# Editing a minibinder against a Chloroflexota nitroreductase domain protein

A tyrosine, set beside a proline in a helix, stands out among the charged and aliphatic side chains of this binding site. It belongs to the target, a nitroreductase domain-containing protein from Chloroflexota, against which an 86-residue minibinder was edited.

Target sequence: MNIDKYRHPENNIENFFYERWSSKLFKSKTIDKTQILSLFEAARWAPSSNNAQPWRFVYATKGEFREKINMVMNPYNRKWATKAPLIILVFSKNQNDGKENRSAKFDTGAAWMSIAIQAKIMGMNTRAMGGIDHDVAHKVSGLPIGEYSSICAIAVGFSESDYNDLSENIPSSRVKLEEFIMDKPKAY

Starting binder sequence: GWTIEDLEREDEEDPAEVFAEVRRRHPRAAAIRARTRAKVDELGLDEEEFEDNLRFRMGKLRRGLDAGETPEQVDITQADVDEYFN

Backbone model:
Amino acid sequence: MNIDKYRHPENNIENFFYERWSSKLFKSKTIDKTQILSLFEAARWAPSSNNAQPWRFVYATKGEFREKINMVMNPYNRKWATKAPLIILVFSKNQNDGKENRSAKFDTGAAWMSIAIQAKIMGMNTRAMGGIDHDVAHKVSGLPIGEYSSICAIAVGFSESDYNDLSENIPSSRVKLEEFIMDKPKAY
Amino acid sequence: GWTIEDLEREDEEDPAEVFAEVRRRHPRAAAIRARTRAKVDELGLDEEEFEDNLRFRMGKLRRGLDAGETPEQVDITQADVDEYFN
């Protein structure tokens, strides 16, 4: 299937913004270290409040550590995500200089989106999963609960076939701009 | 607490026995099981997949209860099996 069947931007934008979507299908092709570092370099340049850079990424491709990271995902996600050559656990650091950082999760989301766009430009797909055990994520990573918040896990890889699963694995649409932008105060 | 080795042993347990143990300690365990069944059926997954995902959810609840958390504190009703960021 073709992305243009599912997604129709109504304004002029770069194509990668709507071409990026959360495919579950990955080729067996590996991701080399240079490519992995490029993903995290994209995250490195995300903006953050007070330049706090609260994002923390714990990742694996293979070996014993990959097996531990796989245990973070629920069994449903393990069946498809273990085929991805790269899994990234995403955390945000809750404090900055001993004070609660109210922007920590917001800024971590910017870094996540930077990874997703960089991956798309490099011919890769990303899928971020909420179906994980956050307590296991903290245990596997060694990042203490309270100091850090576990956010999600991201599967990264080259797509096997973009649109063959018509019921569960297709690009989602978006609501119209007017539902989430305002150029005047909301009426009482 | 629990260790990674505990999770490995947990993956080998009988899902029905883990559920029965958690049900005695968590008032919403039956509802969580029913929600898991409904989602697995919606996704077209088989009985083994239902049992694996049930064991995973009940194991997480049990680990929290064993650590002294209340049922309200261990409640995991917010995340569905297939939650993702599309």

All structures and binding effects described here were computed rather than measured. Each trial was built on, and compared with, the best design so far, called the template. The starting binder was the first template.

## Trial 1: K60D

Binder Lys60, in helix 4, lay against target Asp133 and formed salt bridges with it and Asp135. Changing it to aspartate sent computed binding sharply down, and no reliable bound arrangement emerged. The charge reversal probably turned attraction to these carboxylates into repulsion. Lys60 stayed.

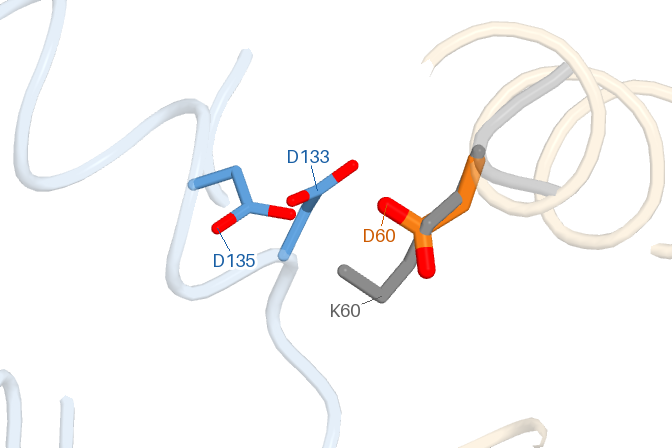
K60D laid onto the template's pose, with the old side chain in gray, the new one in orange, and target Asp133 and Asp135 in blue. Dashes in these pictures mark polar contacts in a single prediction; the description keeps to bonds found in a majority of the models.

## Trial 2: L7D

In binder helix 1, Leu7 touched target Met71 and Val136. An aspartate here was expected to hurt, and the variant could not be placed with confidence. A carboxylate is costly to strip of water, and these nonpolar neighbors likely offered nothing in return. The edit was dropped.

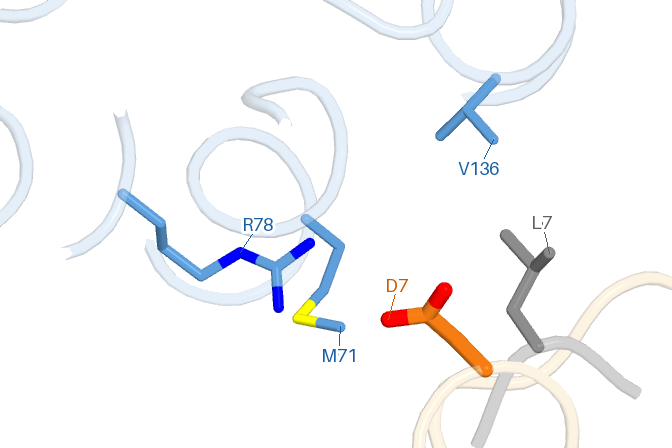
L7D with target Met71, Arg78 and Val136.

## Trial 3: E83Y

Binder Glu83, in helix 5, rested on target Gly130 and made backbone-to-backbone hydrogen bonds with Gly130 and Gly131. With tyrosine in its place, computed binding was about the same.

Tyr83 still touched target Gly130, but the binder shifted. Its Tyr84 took over from Val81 in hydrogen bonding to target Asn74, and its Asn86 paired with the backbone of target Gly130. Gains and losses may have balanced, and the template was kept.

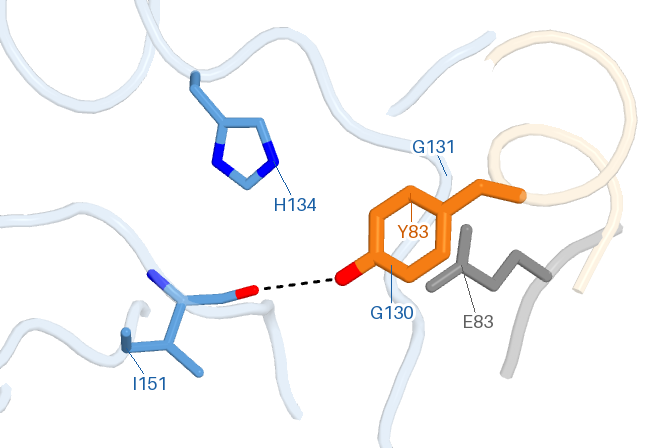
E83Y with target Gly130, Gly131, His134 and Ile151.

## Trial 4: W2I

Trp2, in the binder's opening loop, covered target Asp135, Val136 and Lys139, and its backbone hydrogen bonded to Lys139. Substituting isoleucine made little difference to computed binding.

Ile2 only grazed target Lys139. However, the binder moved and its Asp52 gained a salt bridge with target Lys79, one of several changes that may have offset the missing ring. The edit was not kept.

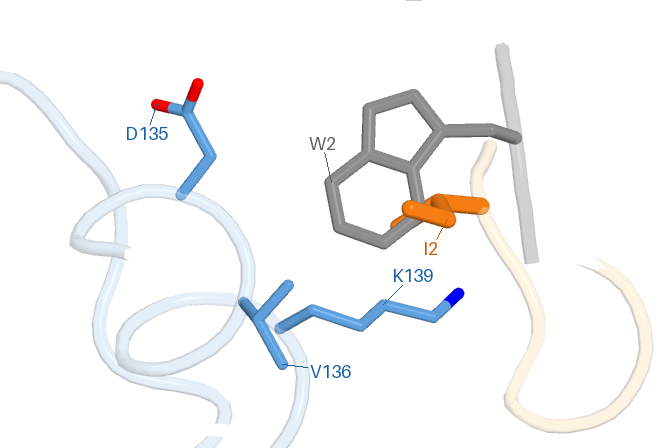
W2I with target Asp135, Val136 and Lys139.

## Trial 5: D11H

Histidine replaced binder Asp11, a helix 1 residue that formed a salt bridge with target Arg78. Computed binding held roughly steady.

His11 leaned on target Met71 instead. In the shifted complex, binder Ile4 reached target Val140, while binder Glu83 lost its backbone bonds to the target's glycines. New packing seems to have made up for lost polar contacts. The template retained Asp11.

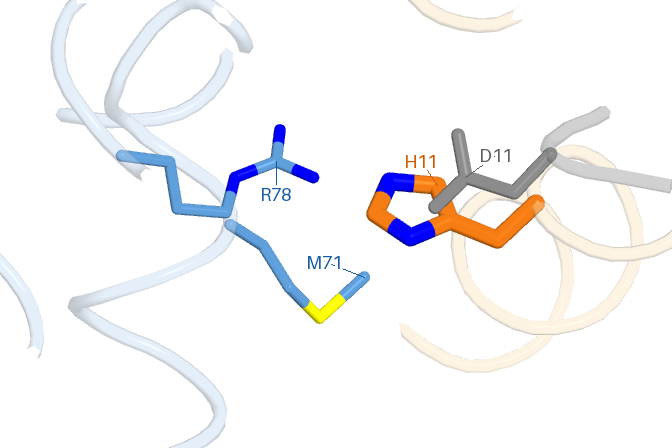
D11H with target Met71 and Arg78.

## Trial 6: R63L

Binder Arg63, a turn beyond Lys60 in helix 4, also formed a salt bridge with target Asp133. Leucine at this position was expected to hurt badly, and the prediction settled on no clear complex. A short, neutral side chain presumably could not stand in for the charge pair, so Arg63 stayed.

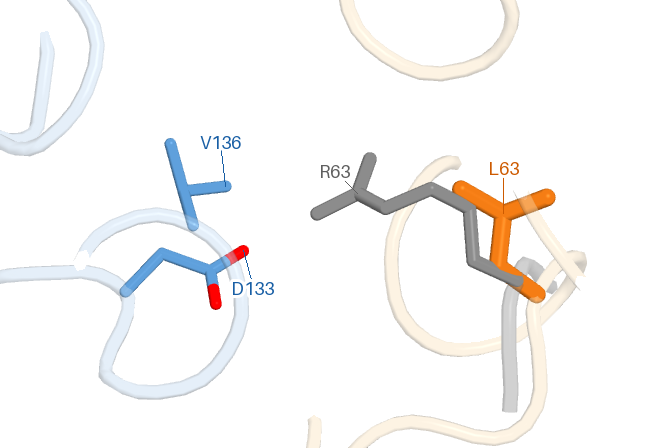
R63L laid onto the template's pose, with target Asp133 and Val136.

## Trial 7: D46P/N53R

Binder Asp46, a loop residue without lasting target contact, became proline. Asn53 in helix 4, which touched target Pro75 and hydrogen bonded to the backbone of Tyr76, became arginine. The pair left computed binding essentially unchanged.

Pro46 stayed clear of the target, and Arg53 merely brushed target Tyr76. Elsewhere some packing was lost, while binder Glu8 gained a salt bridge with target Lys68. The Asn53 contacts appeared replaceable, but neither edit was carried forward.

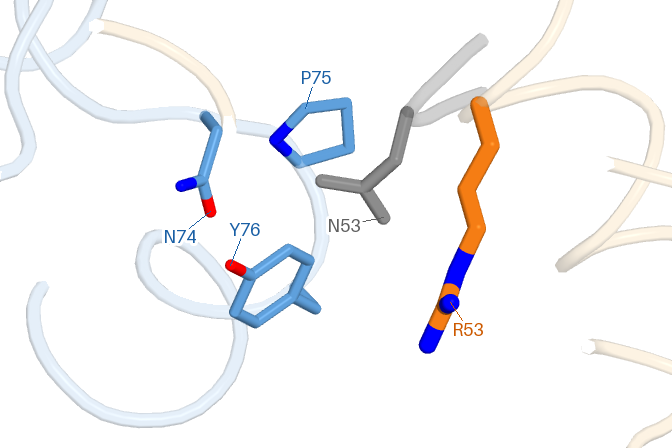
N53R with target Asn74, Pro75 and Tyr76.

## Trial 8: W2Y/N53A

Tyrosine replaced binder Trp2, which lay over target Asp135, Val136 and Lys139, and alanine replaced binder Asn53, which met target Pro75 and Tyr76. Computed binding went up by a large margin, and this variant became the template.

Tyr2 kept the packing with target Val136 and Lys139 and the backbone hydrogen bond, while Ala53 had no persistent partner. The binder resettled, bringing its Ile4 onto target Met71, its Glu49 onto target Tyr76 and its Asp52 into a salt bridge with target Lys79. Some contacts went, including that of binder Leu7 with target Met71. The smaller side chains may have allowed a better overall fit, but neither edit was tried alone, so the credit belongs to the pair.

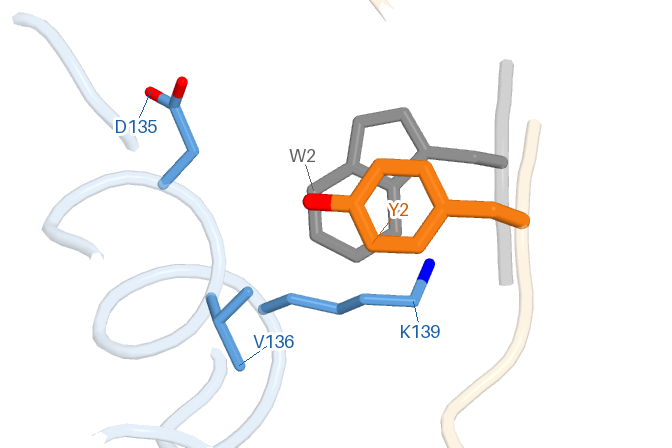
W2Y with target Asp135, Val136 and Lys139.

## Trial 9: F56L/K60F

In binder helix 4, Phe56 sat against target Asn74, Pro75 and Asp133, and Lys60 bridged target Asp133 and Asp135. They became leucine and phenylalanine, respectively. Computed binding fell steeply, leaving no trustworthy placement, and both edits were discarded. Losing the lysine's charge is a plausible cause, although the smaller side chain at position 56 may have contributed.

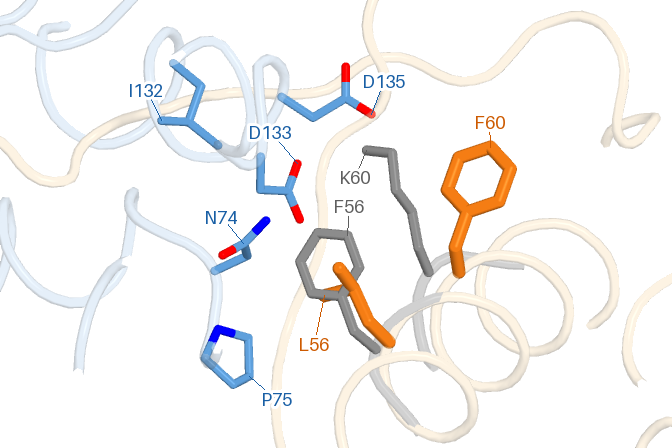
F56L/K60F laid onto the template's pose, with target Asn74, Pro75, Ile132, Asp133 and Asp135.

## Trial 10: E69L

Glu69 occupied a binder loop and had no regular contact with the target. Leucine there was expected neither to help nor to hurt. It found no partner either, which probably explains why removing the charge mattered so little. The template stood.

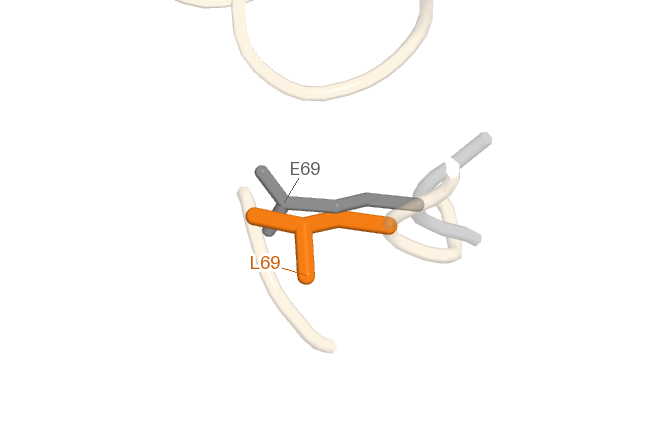
E69L, with no target residue close enough to be drawn.

## Trial 11: R9K

Binder Arg9, in helix 1 but not engaged with the target, was exchanged for lysine. Computed binding scarcely moved. Lys9 kept the charge and also stayed out of the interface, so the target likely met much the same surface. Arg9 was retained.

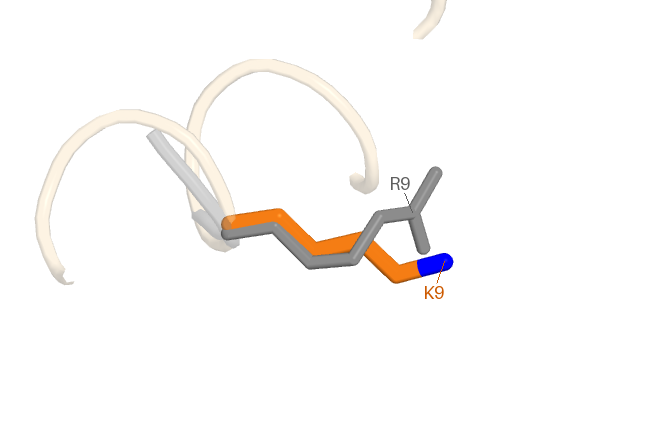
R9K, with no target residue near enough to be shown.

## Trial 12: E83H

In this template, binder Glu83 touched target Gly130 and shared a backbone hydrogen bond with Gly131. Computed binding went down when it became histidine, and the edit was rejected.

His83 still lay against target Gly130 and hydrogen bonded to its backbone, while the Gly131 bond was gone. Tyr83 had lost that bond without penalty on the earlier template, so the contacts do not clearly explain the drop.

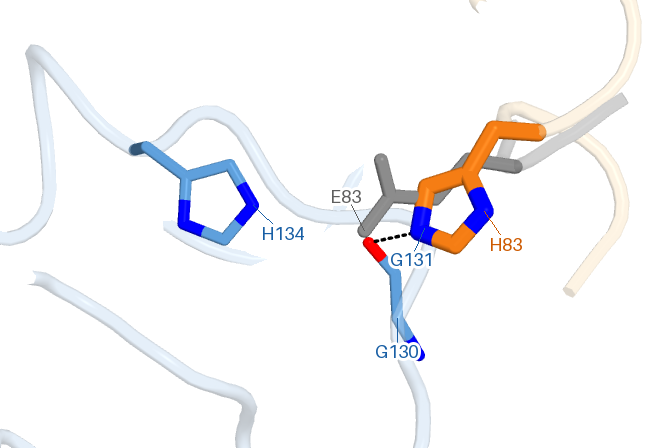
E83H with target Gly130, Gly131 and His134.

## Trial 13: K60N/Y84W

Binder Lys60, the partner of target Asp133 and Asp135, became asparagine. Tryptophan replaced binder Tyr84 in helix 5, which spanned target Asn74, Pro75 and Tyr76 and hydrogen bonded with Asn74 and the Tyr76 backbone. Together the edits were expected to hurt greatly, and neither was kept.

There was no dependable complex to inspect. Asparagine is polar but cannot form salt bridges, which may account for the loss, though the bulkier ring could also have fitted poorly.

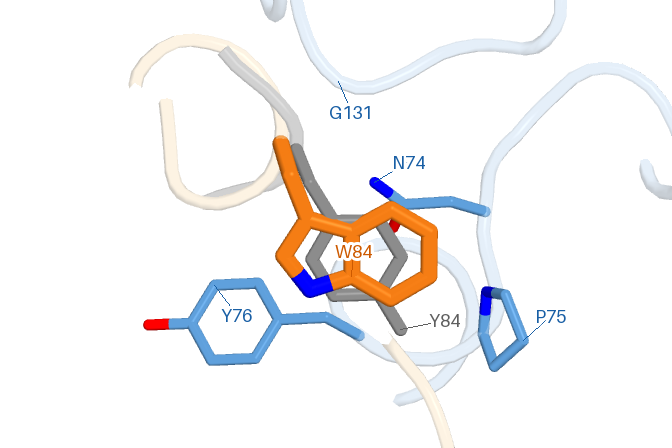
Y84W with target Asn74, Pro75, Tyr76 and Gly131.

## Trial 14: L7I/N86F

Binder Leu7, now touching only target Val136, became isoleucine. The binder's terminal Asn86, whose backbone hydrogen bonded to target Asn77, Gly130 and Gly131, became phenylalanine. The result was lower computed binding, and the template remained.

Both new residues preserved the old contacts, which leaves the decline unexplained. Isoleucine's lower helix propensity or a poorly accommodated terminal ring could be responsible.

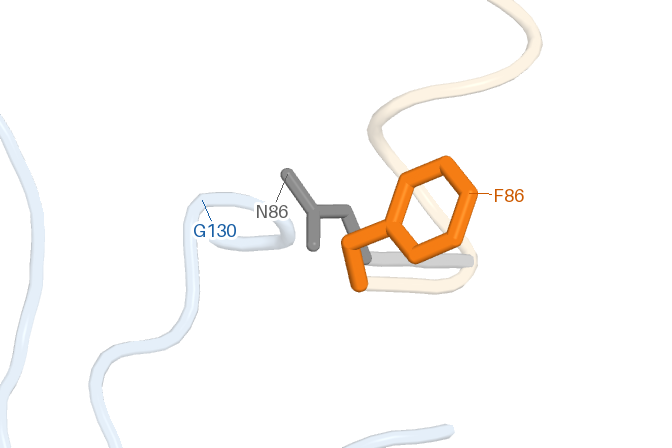
N86F with target Gly130.

## Trial 15: K60G/F85Y

Glycine replaced binder Lys60 opposite target Asp133 and Asp135, and tyrosine replaced binder Phe85, which leaned on target Tyr76 from helix 5. Computed binding dropped far below that of the template, which was kept.

The variant's placement was uncertain. Glycine removes the charge and tends to loosen helices, so it is the likelier culprit, but the added hydroxyl at position 85 was not tested separately.

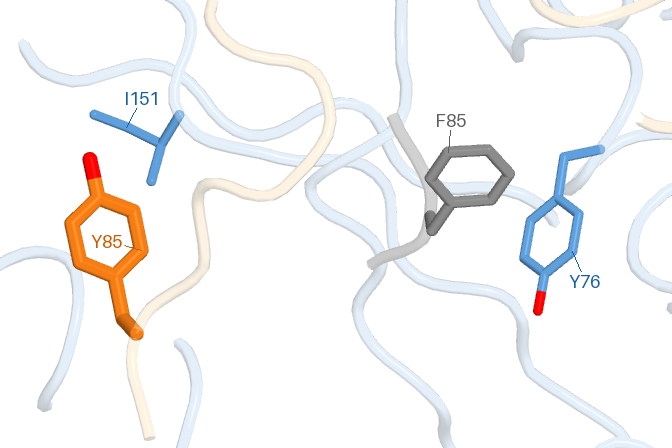
F85Y laid onto the template's pose, with target Tyr76 and Ile151.

## Trial 16: F56W

Binder Phe56, in contact with target Asn74, Pro75 and Asp133, was enlarged to tryptophan. Computed binding went up, and the edit joined the template.

Trp56 held the same partners and also reached target Ile132. The broader ring probably buried more nonpolar surface between these two stretches of the target.

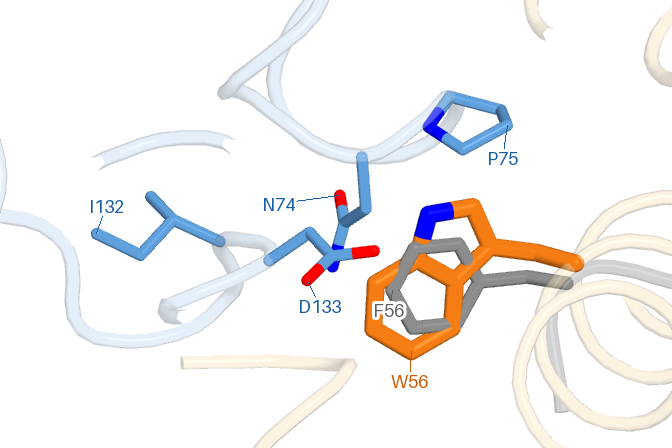
F56W with target Asn74, Pro75, Ile132 and Asp133.

## Trial 17: R63E/E83M

Binder Arg63, paired with target Asp133, became glutamate, and binder Glu83, resting on target Gly130, became methionine. This combination was expected to hurt severely and was set aside.

Glu63 lost the salt bridge and only skimmed target Lys139, whereas Met83 kept touching target Gly130 and added a backbone bond with Gly131. More distant contacts also disappeared, including the bridge from binder Asp11 to target Arg78. Losing the positive charge at position 63 is the likelier cause, as R63L suggests, but methionine's share is unknown.

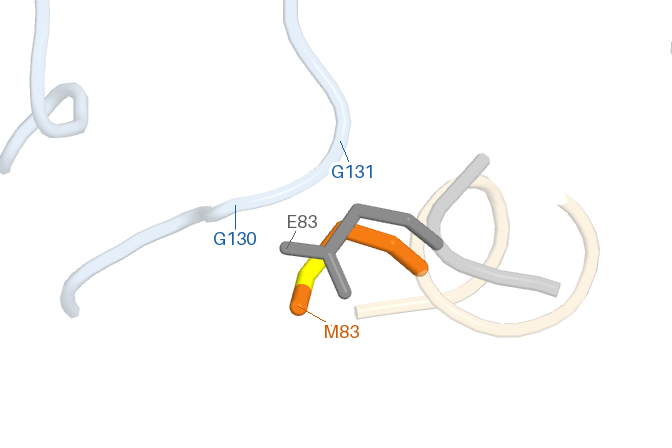
E83M with target Gly130 and Gly131.

## The resulting design: W2Y/N53A/F56W

The best design came from trial 16, with computed binding far above that of the starting binder.

Final binder sequence: GYTIEDLEREDEEDPAEVFAEVRRRHPRAAAIRARTRAKVDELGLDEEEFEDALRWRMGKLRRGLDAGETPEQVDITQADVDEYFN

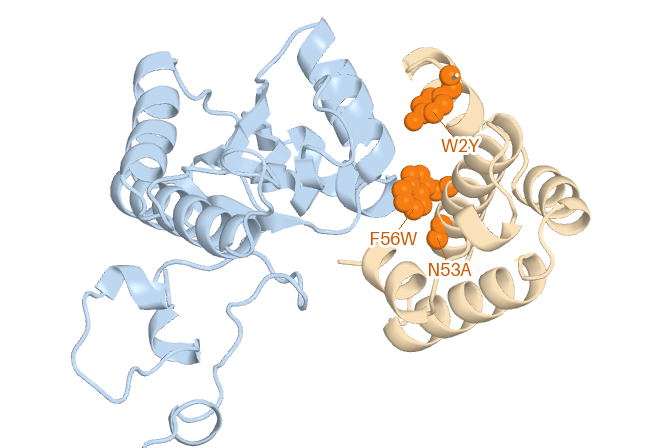
The whole final complex, with the target in pale blue, the binder in pale orange and the side chains of W2Y/N53A/F56W as orange spheres.

## What this target wants from a binder

The predictions favor positive side chains facing target Asp133 and Asp135, supplied here by binder Lys60 and Arg63. Beside them, position 56 is best served by a large aromatic, with tryptophan reaching from target Pro75 to Ile132. Tyrosine at binder position 2 and alanine at 53 are favored as a pair.

Around this center, the modelled binder covers target Met71 and Val136 with its nonpolar Ile4 and Leu7. Its Tyr84 and Phe85 lie against target Tyr76, and its terminal backbone pairs with target Gly130 and Gly131. Acidic binder residues meet target Arg78 and Lys79, although the Arg78 bridge appeared replaceable and the partners of Lys79 were never edited.

Above all, the predictions argue against removing or reversing the charge at binder position 60 or 63, since every variant that did so suffered a large loss in computed binding. They also disfavor aspartate at 7, histidine at 83 and the L7I/N86F combination. The edits outside the interface, at 9 and 69, offered no predicted gain.